Engineer: The surface this binder covers is a patch of helix, strand and loop, where tyrosines and other nonpolar side chains lie among glycines and polar residues. It belongs to a beta-lactamase-inhibitor-like PepSY-like domain-containing protein from Selenomonadaceae.

Target sequence: MKREMILMKKWIPSLAVGAALTMSTTICAAAVPSSALVAGGIEYGASADYVQQVYGTPTEVETKHHSLWNGEVTEYEYGDSFELKFVDGYVRHIEISRHNGIKTAAGIEVGSTLDAVKVAYGEPDKIRGDKYIYYCDEDKSIGLVFEIENNKVDEIEMGYLD

Starting 70-residue minibinder: QPLSLEERVKNRLGVLANQFGMPESEFEAMKREVLASVKDADDEEEFRQKYAEPAREYFERYEERRRERQ

In silico complex, binder last:
Amino acid sequence: MKREMILMKKWIPSLAVGAALTMSTTICAAAVPSSALVAGGIEYGASADYVQQVYGTPTEVETKHHSLWNGEVTEYEYGDSFELKFVDGYVRHIEISRHNGIKTAAGIEVGSTLDAVKVAYGEPDKIRGDKYIYYCDEDKSIGLVFEIENNKVDEIEMGYLD
Amino acid sequence: QPLSLEERVKNRLGVLANQFGMPESEFEAMKREVLASVKDADDEEEFRQKYAEPAREYFERYEERRRERQ
Repeated sequence: MKREMILMKKWIPSLAVGAALTMSTTICAAAVPSSALVAGGIEYGASADYVQQVYGTPTEVETKHHSLWNGEVTEYEYGDSFELKFVDGYVRHIEISRHNGIKTAAGIEVGSTLDAVKVAYGEPDKIRGDKYIYYCDEDKSIGLVFEIENNKVDEIEMGYLD
Repeated sequence: QPLSLEERVKNRLGVLANQFGMPESEFEAMKREVLASVKDADDEEEFRQKYAEPAREYFERYEERRRERQ
């Protein structure tokens, strides 16, 4: 029974995000679409079950109870370099902190040049220190962040912004 | 675009390589060797079963080499 691959194909929306983002590098006046919040085949809003289906048992799991404002946040960590945070069982934050081959939908990974980031996503909405920030919403609470060191991506974060 | 099964496995291998402290210069050779043994898998279940043992063996050999160098 090969239902997992068929289900994954049906479950994951077919994203032309990479092609669309590269084709629209000259038109990046609007906020980054939420469909761009994908890393290593895991999208913002993916279920924890799906994440484990794709990546297996996390190296480390931590759940922190927040007071009535945020609820419980569960963190899956894969090999010290790929971290996912869940609220109510759904991905709300993705972090890639080392070169491991995991890429955004536009093909950006740790080690990509800042130039490649700008080709893929346009000019950032905001630069704060070494962080190049692309917002998905008007409240500036969700987005895509590239931390740049020596003109290269050192870390990628997406989803809920801190 | 959904990632192919091969791409997902490569990502898992990269995460494991980070965990084992493998230099980035070795990543492509490691992925090539592990995936060569599953080149002819006929379906996804066979692919998953076939790559697990070569991957385990590769990282076990890597750990042994690393300990001998240190």

How do they meet?

Analyst: All structures and outcomes here are computed rather than measured, and real binding may differ. The binder's L3, in its opening loop, lies against target G40 and G41. Helix 1 presents R8, N11, R12, V15, N18 and Q19, while E24 and F27 in helix 2 meet target H99. Each candidate is built on the best design so far, the incumbent, and compared with it.

Engineer: Is the binder mutation N18Y a gain, a loss or neutral for binding?

Analyst: A large predicted loss. N18 hydrogen-bonds to target S81 and the H99 backbone, and its own backbone bonds to target R98. With tyrosine, no reliable binding arrangement emerges, perhaps because the ring is too bulky for this polar site.

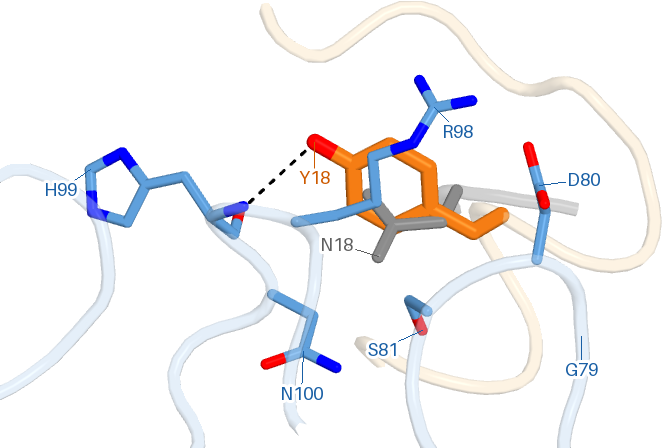
Binder N18Y near target S81, R98 and H99, with the old side chain gray, the new one orange and target residues blue. The close-ups each come from a single predicted structure, whose polar contacts are dashed; the text counts only contacts that most of the models share.

Engineer: Should the combination of R12I, N18E and E45W be avoided?

Analyst: Yes, predicted binding drops sharply, and the binder's placement becomes uncertain. R12 lies against target Y55 and bonds to its backbone, N18 serves the polar site, and E45 in helix 3 has no lasting contact. The blame cannot be divided among them.

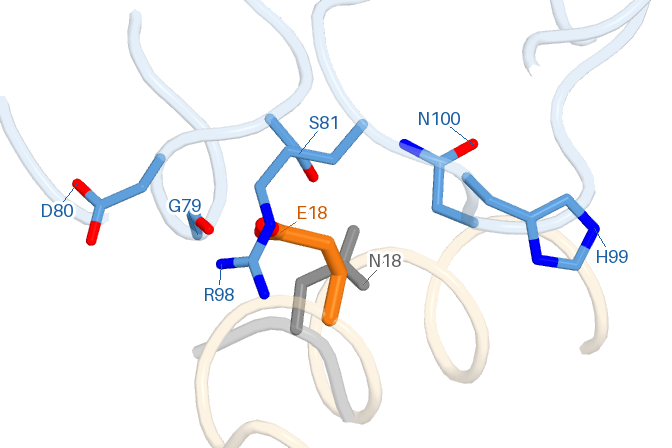
N18E laid onto the earlier pose, near target D80, S81 and R98.

Engineer: Suppose someone swaps in Q1N and N11H. Is that an upgrade?

Analyst: No, a steep predicted downgrade, with no dependable pose. Q1, at the binder's tip, has no steady partner, whereas N11 hydrogen-bonds to target Y55 and nestles against Y55 and I102. Histidine may spoil that fit, though it is not tested alone.

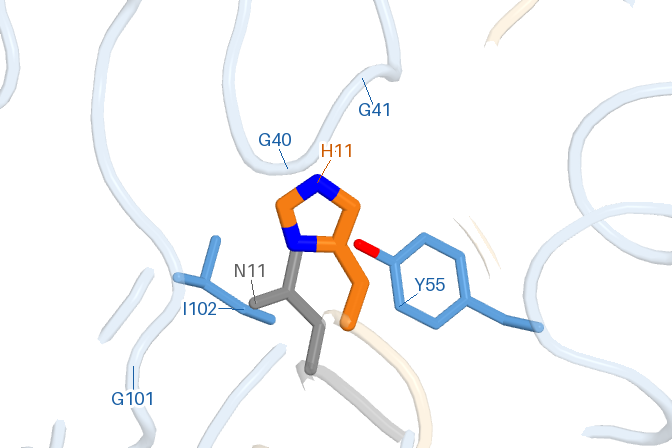
N11H beside target Y55 and I102.

Engineer: What do R12W, V15W and N18M do to affinity?

Analyst: They greatly reduce predicted affinity. The original residues touch target Y55, the Y78 and N100 pair, and the S81 site, respectively, but the candidate finds no convincing position. So much bulk on helix 1 may keep it from seating.

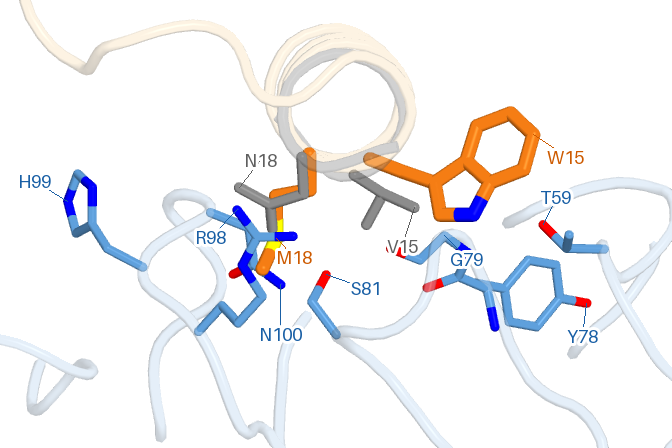
V15W and N18M laid onto the earlier pose, near target Y78, S81 and N100.

Engineer: How would you label N11P with F27L: gain, loss or neutral?

Analyst: A large predicted loss, leaving the docking unresolved. Proline removes the amide that bonds to target Y55 and can distort helix 1, while leucine replaces the ring resting on target H99. Either could matter.

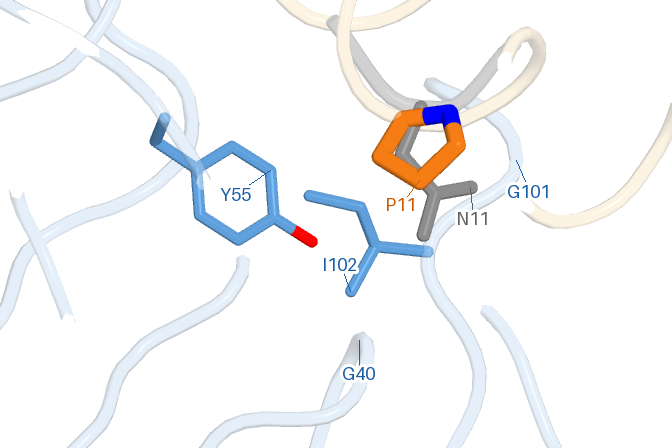
N11P laid onto the earlier pose, beside target Y55 and I102.

Engineer: Should V15I be avoided?

Analyst: No, it boosts predicted binding. Valine touches target Y78 and N100, whereas isoleucine reaches Y55, Y78, F82 and I102. Its extra carbon appears to fill a hydrophobic hollow without the bulk of tryptophan. This candidate replaces the starting design as incumbent.

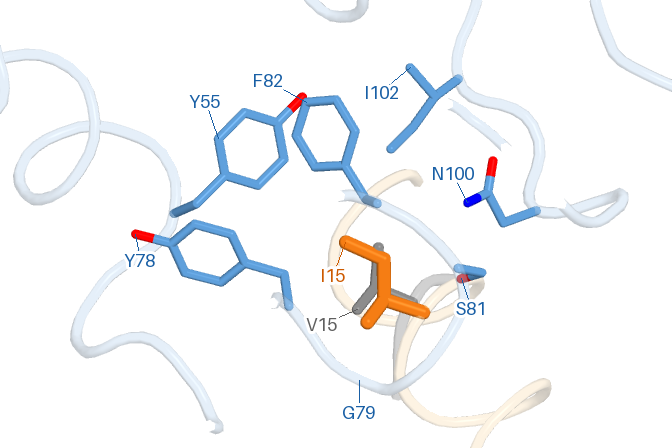
V15I among target Y55, Y78, F82 and I102.

Engineer: Would R48F with A52R be an upgrade?

Analyst: No, more of a wash in the prediction. Neither helix 3 position holds onto the target before or after. Binder R12 gains a hydrogen bond to the target's V54 backbone without evident benefit, and the incumbent stays.

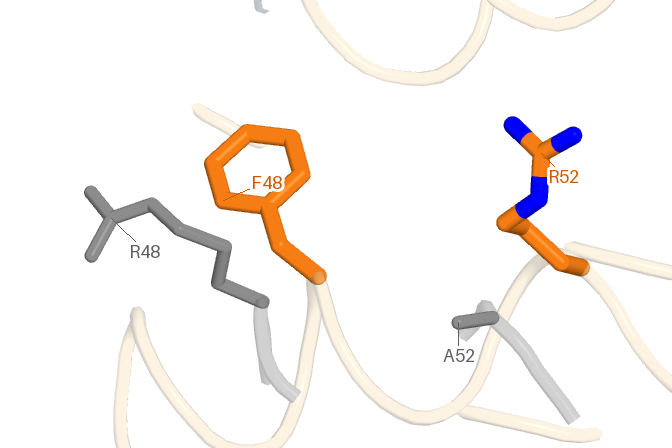
R48F and A52R, with no target residue close enough to draw.

Engineer: What does N18A with A52R do to affinity?

Analyst: It leaves predicted affinity about the same. A18 keeps the backbone bond to target R98 and touches N100, but gives up the side-chain bonds. Binder E24 and F27 leave target H99, with F27 meeting N100 instead, and R52 has no steady contact. A small residue seems tolerable here where tyrosine is not. Neither mutation is kept.

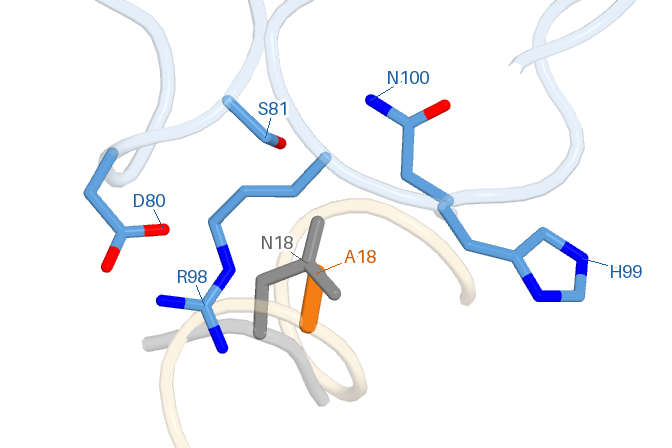
N18A near target S81, R98 and N100.

Engineer: Gain, loss or neutral for R12I with N18A?

Analyst: Neutral, as modelled, so the incumbent stands. I12 rests on target Y55 as arginine does. A18 retains the backbone bond to target R98 and touches R98 and N100, which may offset losing the asparagine's bonds and helix 2's contacts with target H99.

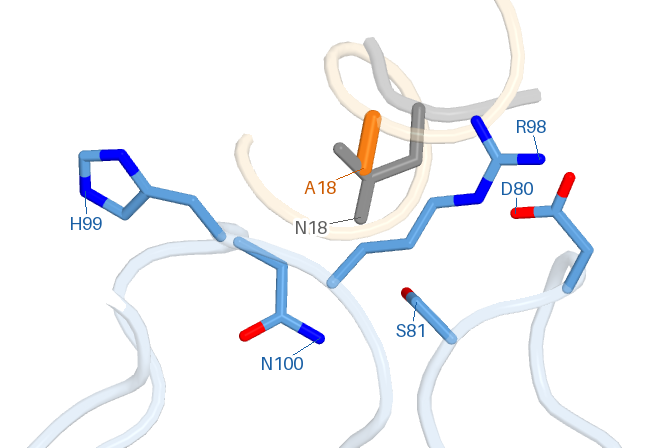
N18A alongside target R98, H99 and N100.

Engineer: Should Q19A be avoided?

Analyst: Yes, predicted binding drops. Glutamine lies against target G79, whereas alanine only grazes target E4 and L7, and the binder shifts. Glycine leaves its backbone accessible, and the longer side chain may steady the helix by leaning there.

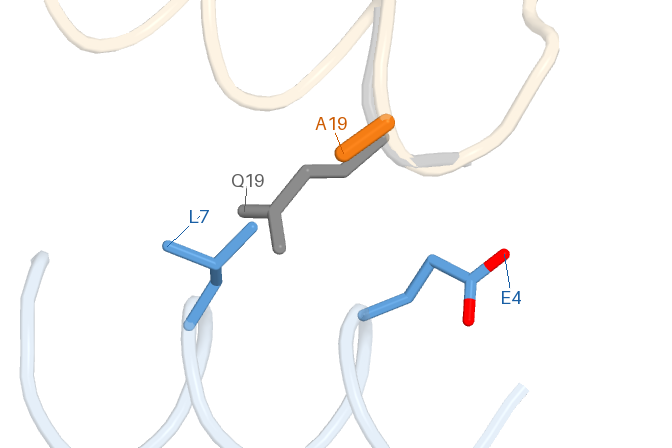
Q19A near target E4 and L7, with the old binder laid onto the new pose.

Engineer: Suppose L3K goes in. Is that an upgrade?

Analyst: No, a severe predicted downgrade. Leucine covers target G40 and G41, and with lysine the binder has no trustworthy placement. A charged tip is probably a poor substitute for a nonpolar cover on that loop.

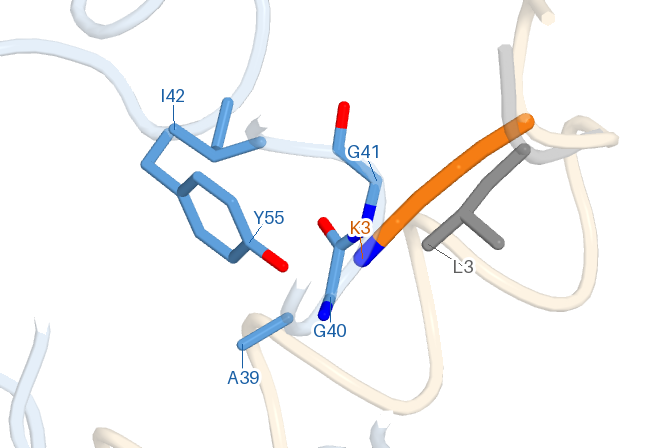
L3K laid onto the earlier pose, beside target G40 and G41.

Engineer: What happens to affinity with F27L and A52R?

Analyst: It is predicted to fall a long way. Leucine loses phenylalanine's contact with target H99, and binder N18 loses its hold on target S81 and its backbone bond to R98. R52 remains unengaged and also appears in neutral candidates, so F27L is the likelier cause, though it is not isolated.

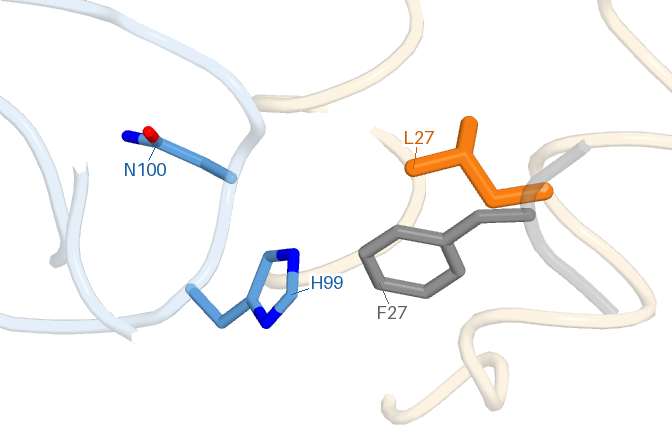
F27L near target H99 and N100.

Engineer: Which label fits N11E: gain, loss or neutral?

Analyst: Loss, and a large one in the prediction. Asparagine's fit against target Y55 and I102 gives way to an uncertain pose. Glutamate is longer, charged and unable to donate a side-chain hydrogen bond. Together with the histidine and proline candidates, this suggests the site prefers a small neutral amide.

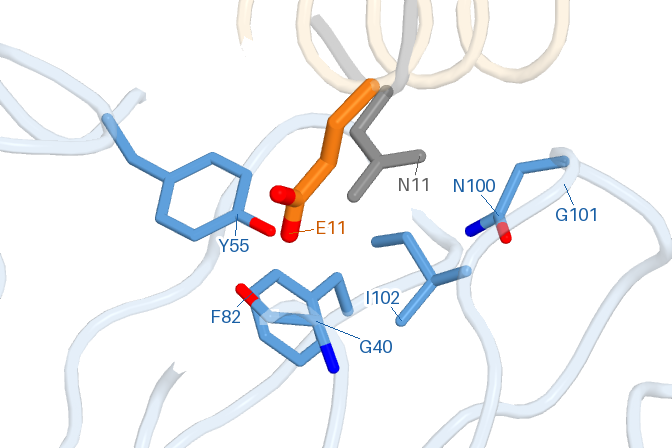
N11E laid onto the earlier pose, near target Y55 and I102.

Engineer: Is L3A one to avoid?

Analyst: Yes, expected binding falls steeply, and the binder cannot be placed reliably. Alanine is presumably too short to cover target G40 and G41. Since lysine also fares badly, both size and nonpolar character seem to count.

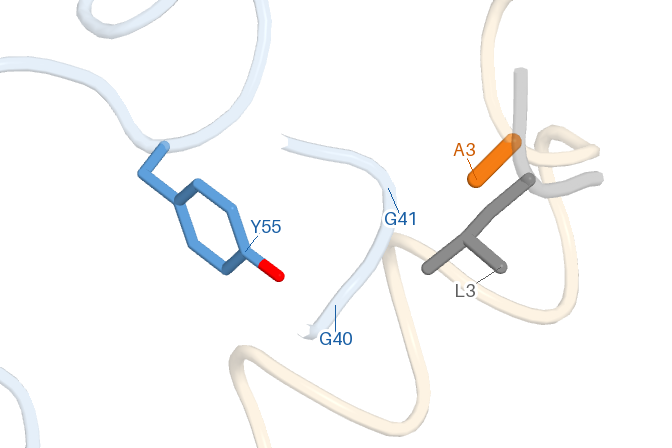
L3A beside target G40, G41 and Y55.

Engineer: Would swapping in R48F, A52R and E60A be an upgrade?

Analyst: Yes, a predicted upgrade, and all three enter the incumbent. None of these helix 3 positions steadily touches the target, before or after. Elsewhere, binder R8, R12 and K31 gain hydrogen bonds to the backbones of target Q53, V54 and N100, respectively. R48F with A52R is neutral, so E60A appears to make the difference in their company, but its contacts do not explain how.

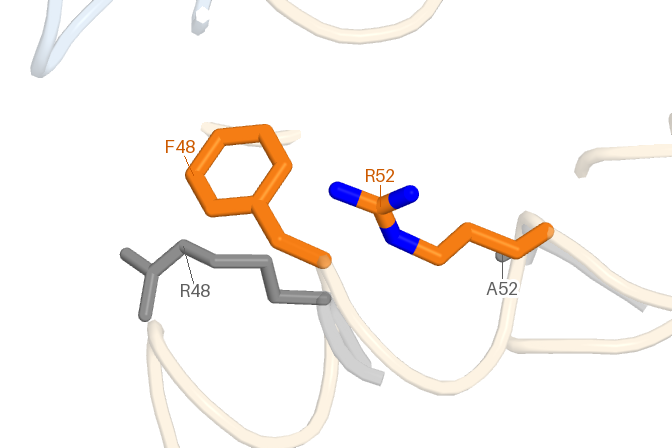
R48F and A52R, with no target residue within drawing range.

Engineer: What do R12I and D42K do to affinity?

Analyst: They raise predicted affinity, and both are carried forward. I12 stays on target Y55 but gives up arginine's bond to the V54 backbone. Binder loop position 42 has no lasting contact either way. A nonpolar side chain may suit the tyrosine ring, but R12I with N18A is neutral in the earlier background, and neither mutation can take sole credit.

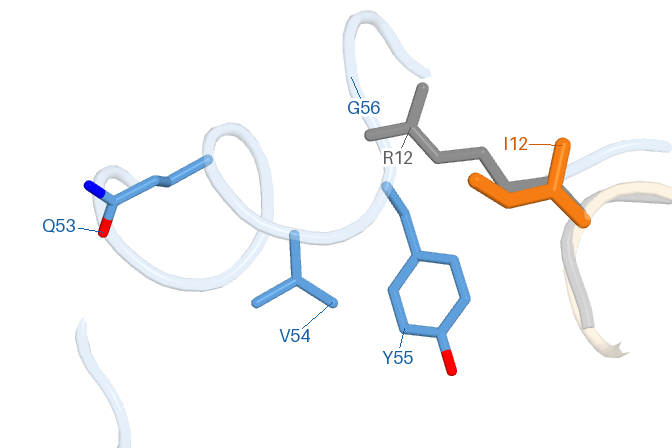
R12I beside target V54 and Y55.

Engineer: On this incumbent, is N18A alone a gain, a loss or neutral?

Analyst: A predicted loss. N18 now bonds to target N100 as well as S81 and the H99 backbone. Alanine offers only the backbone bond to target R98 and packing against R98 and N100. The binder moves, and its E24 and K31 lose their bonds to target H99 and N100. Asparagine may matter more in this fuller polar network.

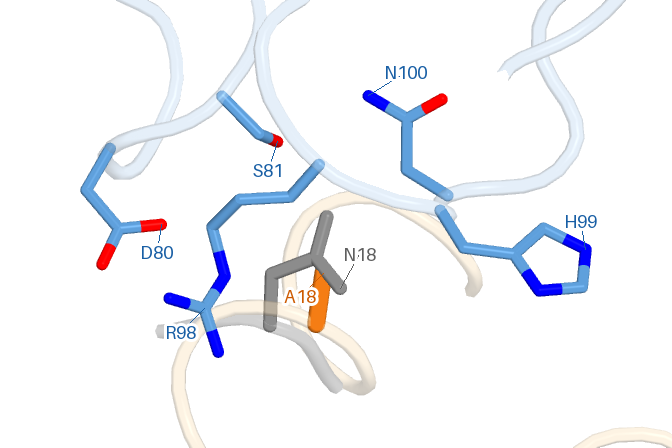
N18A near target S81, H99 and N100.

Engineer: Should R8I with Q19A be avoided?

Analyst: Yes, modelled binding weakens. I8 still touches target V54 but cannot make arginine's bond to the Q53 backbone, and A19 merely brushes target G79 and D80. The pose changes, and binder N18 and K31 lose their bonds to target N100. The share due to R8I is unclear.

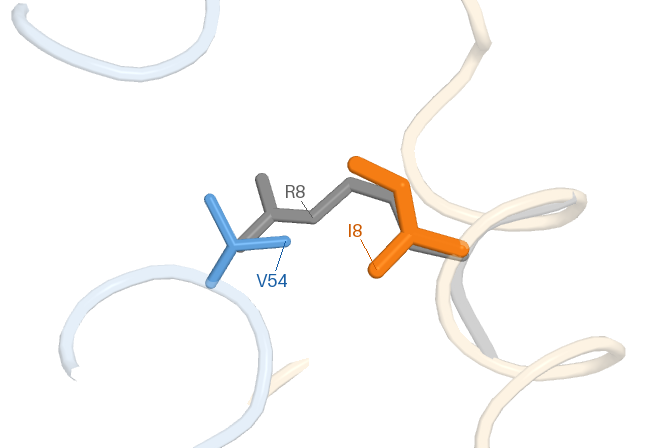
R8I beside target V54, with the old binder laid onto the new pose.

Engineer: Suppose Q19A goes into this incumbent by itself. An upgrade?

Analyst: No, a large predicted downgrade. Glutamine's contact with target G79 dwindles to faint touches on target E4, L7 and G79, and binder N18 and K31 again lose their bonds to target N100. Q19 seems to support the neighbouring polar network.

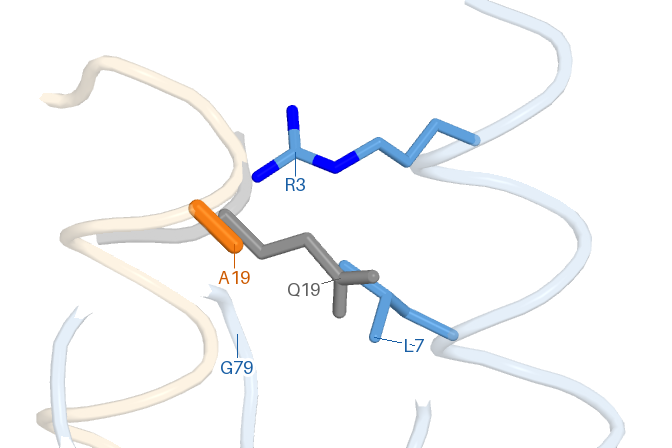
Q19A near target R3, L7 and G79, with the old binder laid onto the new pose.

Engineer: Which design comes out best overall?

Analyst: The one carrying R12I, V15I, D42K, R48F, A52R and E60A. It is predicted to be far better than the start, and its interface is modelled with confidence.

Final sequence: QPLSLEERVKNILGILANQFGMPESEFEAMKREVLASVKDAKDEEEFFQKYREPAREYFARYEERRRERQ

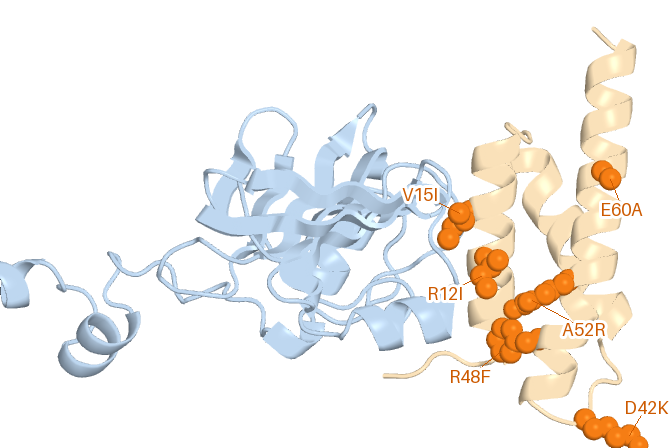
The whole final complex, with the target pale blue, the binder pale orange and side chains that differ from the start as orange spheres.

Engineer: What does this target want from a binder?

Analyst: The predictions favor medium-sized nonpolar side chains on one part of the interface: leucine at binder position 3 over target G40 and G41, and isoleucine at 15 among target Y55, Y78, F82 and I102. Position 12 can meet target Y55 with isoleucine or arginine.

Alongside these, they favor neutral amides: N11 bonded to target Y55, N18 at target S81 and the R98 to N100 loop, and Q19 against target G79. Binder R8, E24 and K31 add hydrogen bonds to target Q53, H99 and N100. F27 seems worth keeping despite having no steady contact in the final design, as do the helix 3 mutations, whose benefit appears indirect.

They argue against lysine or alanine at 3, glutamate at 11, alanine at 19, and tyrosine at 18, where alanine also costs once the polar network fills out. Less certainly, since these come only in combinations, they disfavor histidine or proline at 11 and tryptophans crowded onto helix 1.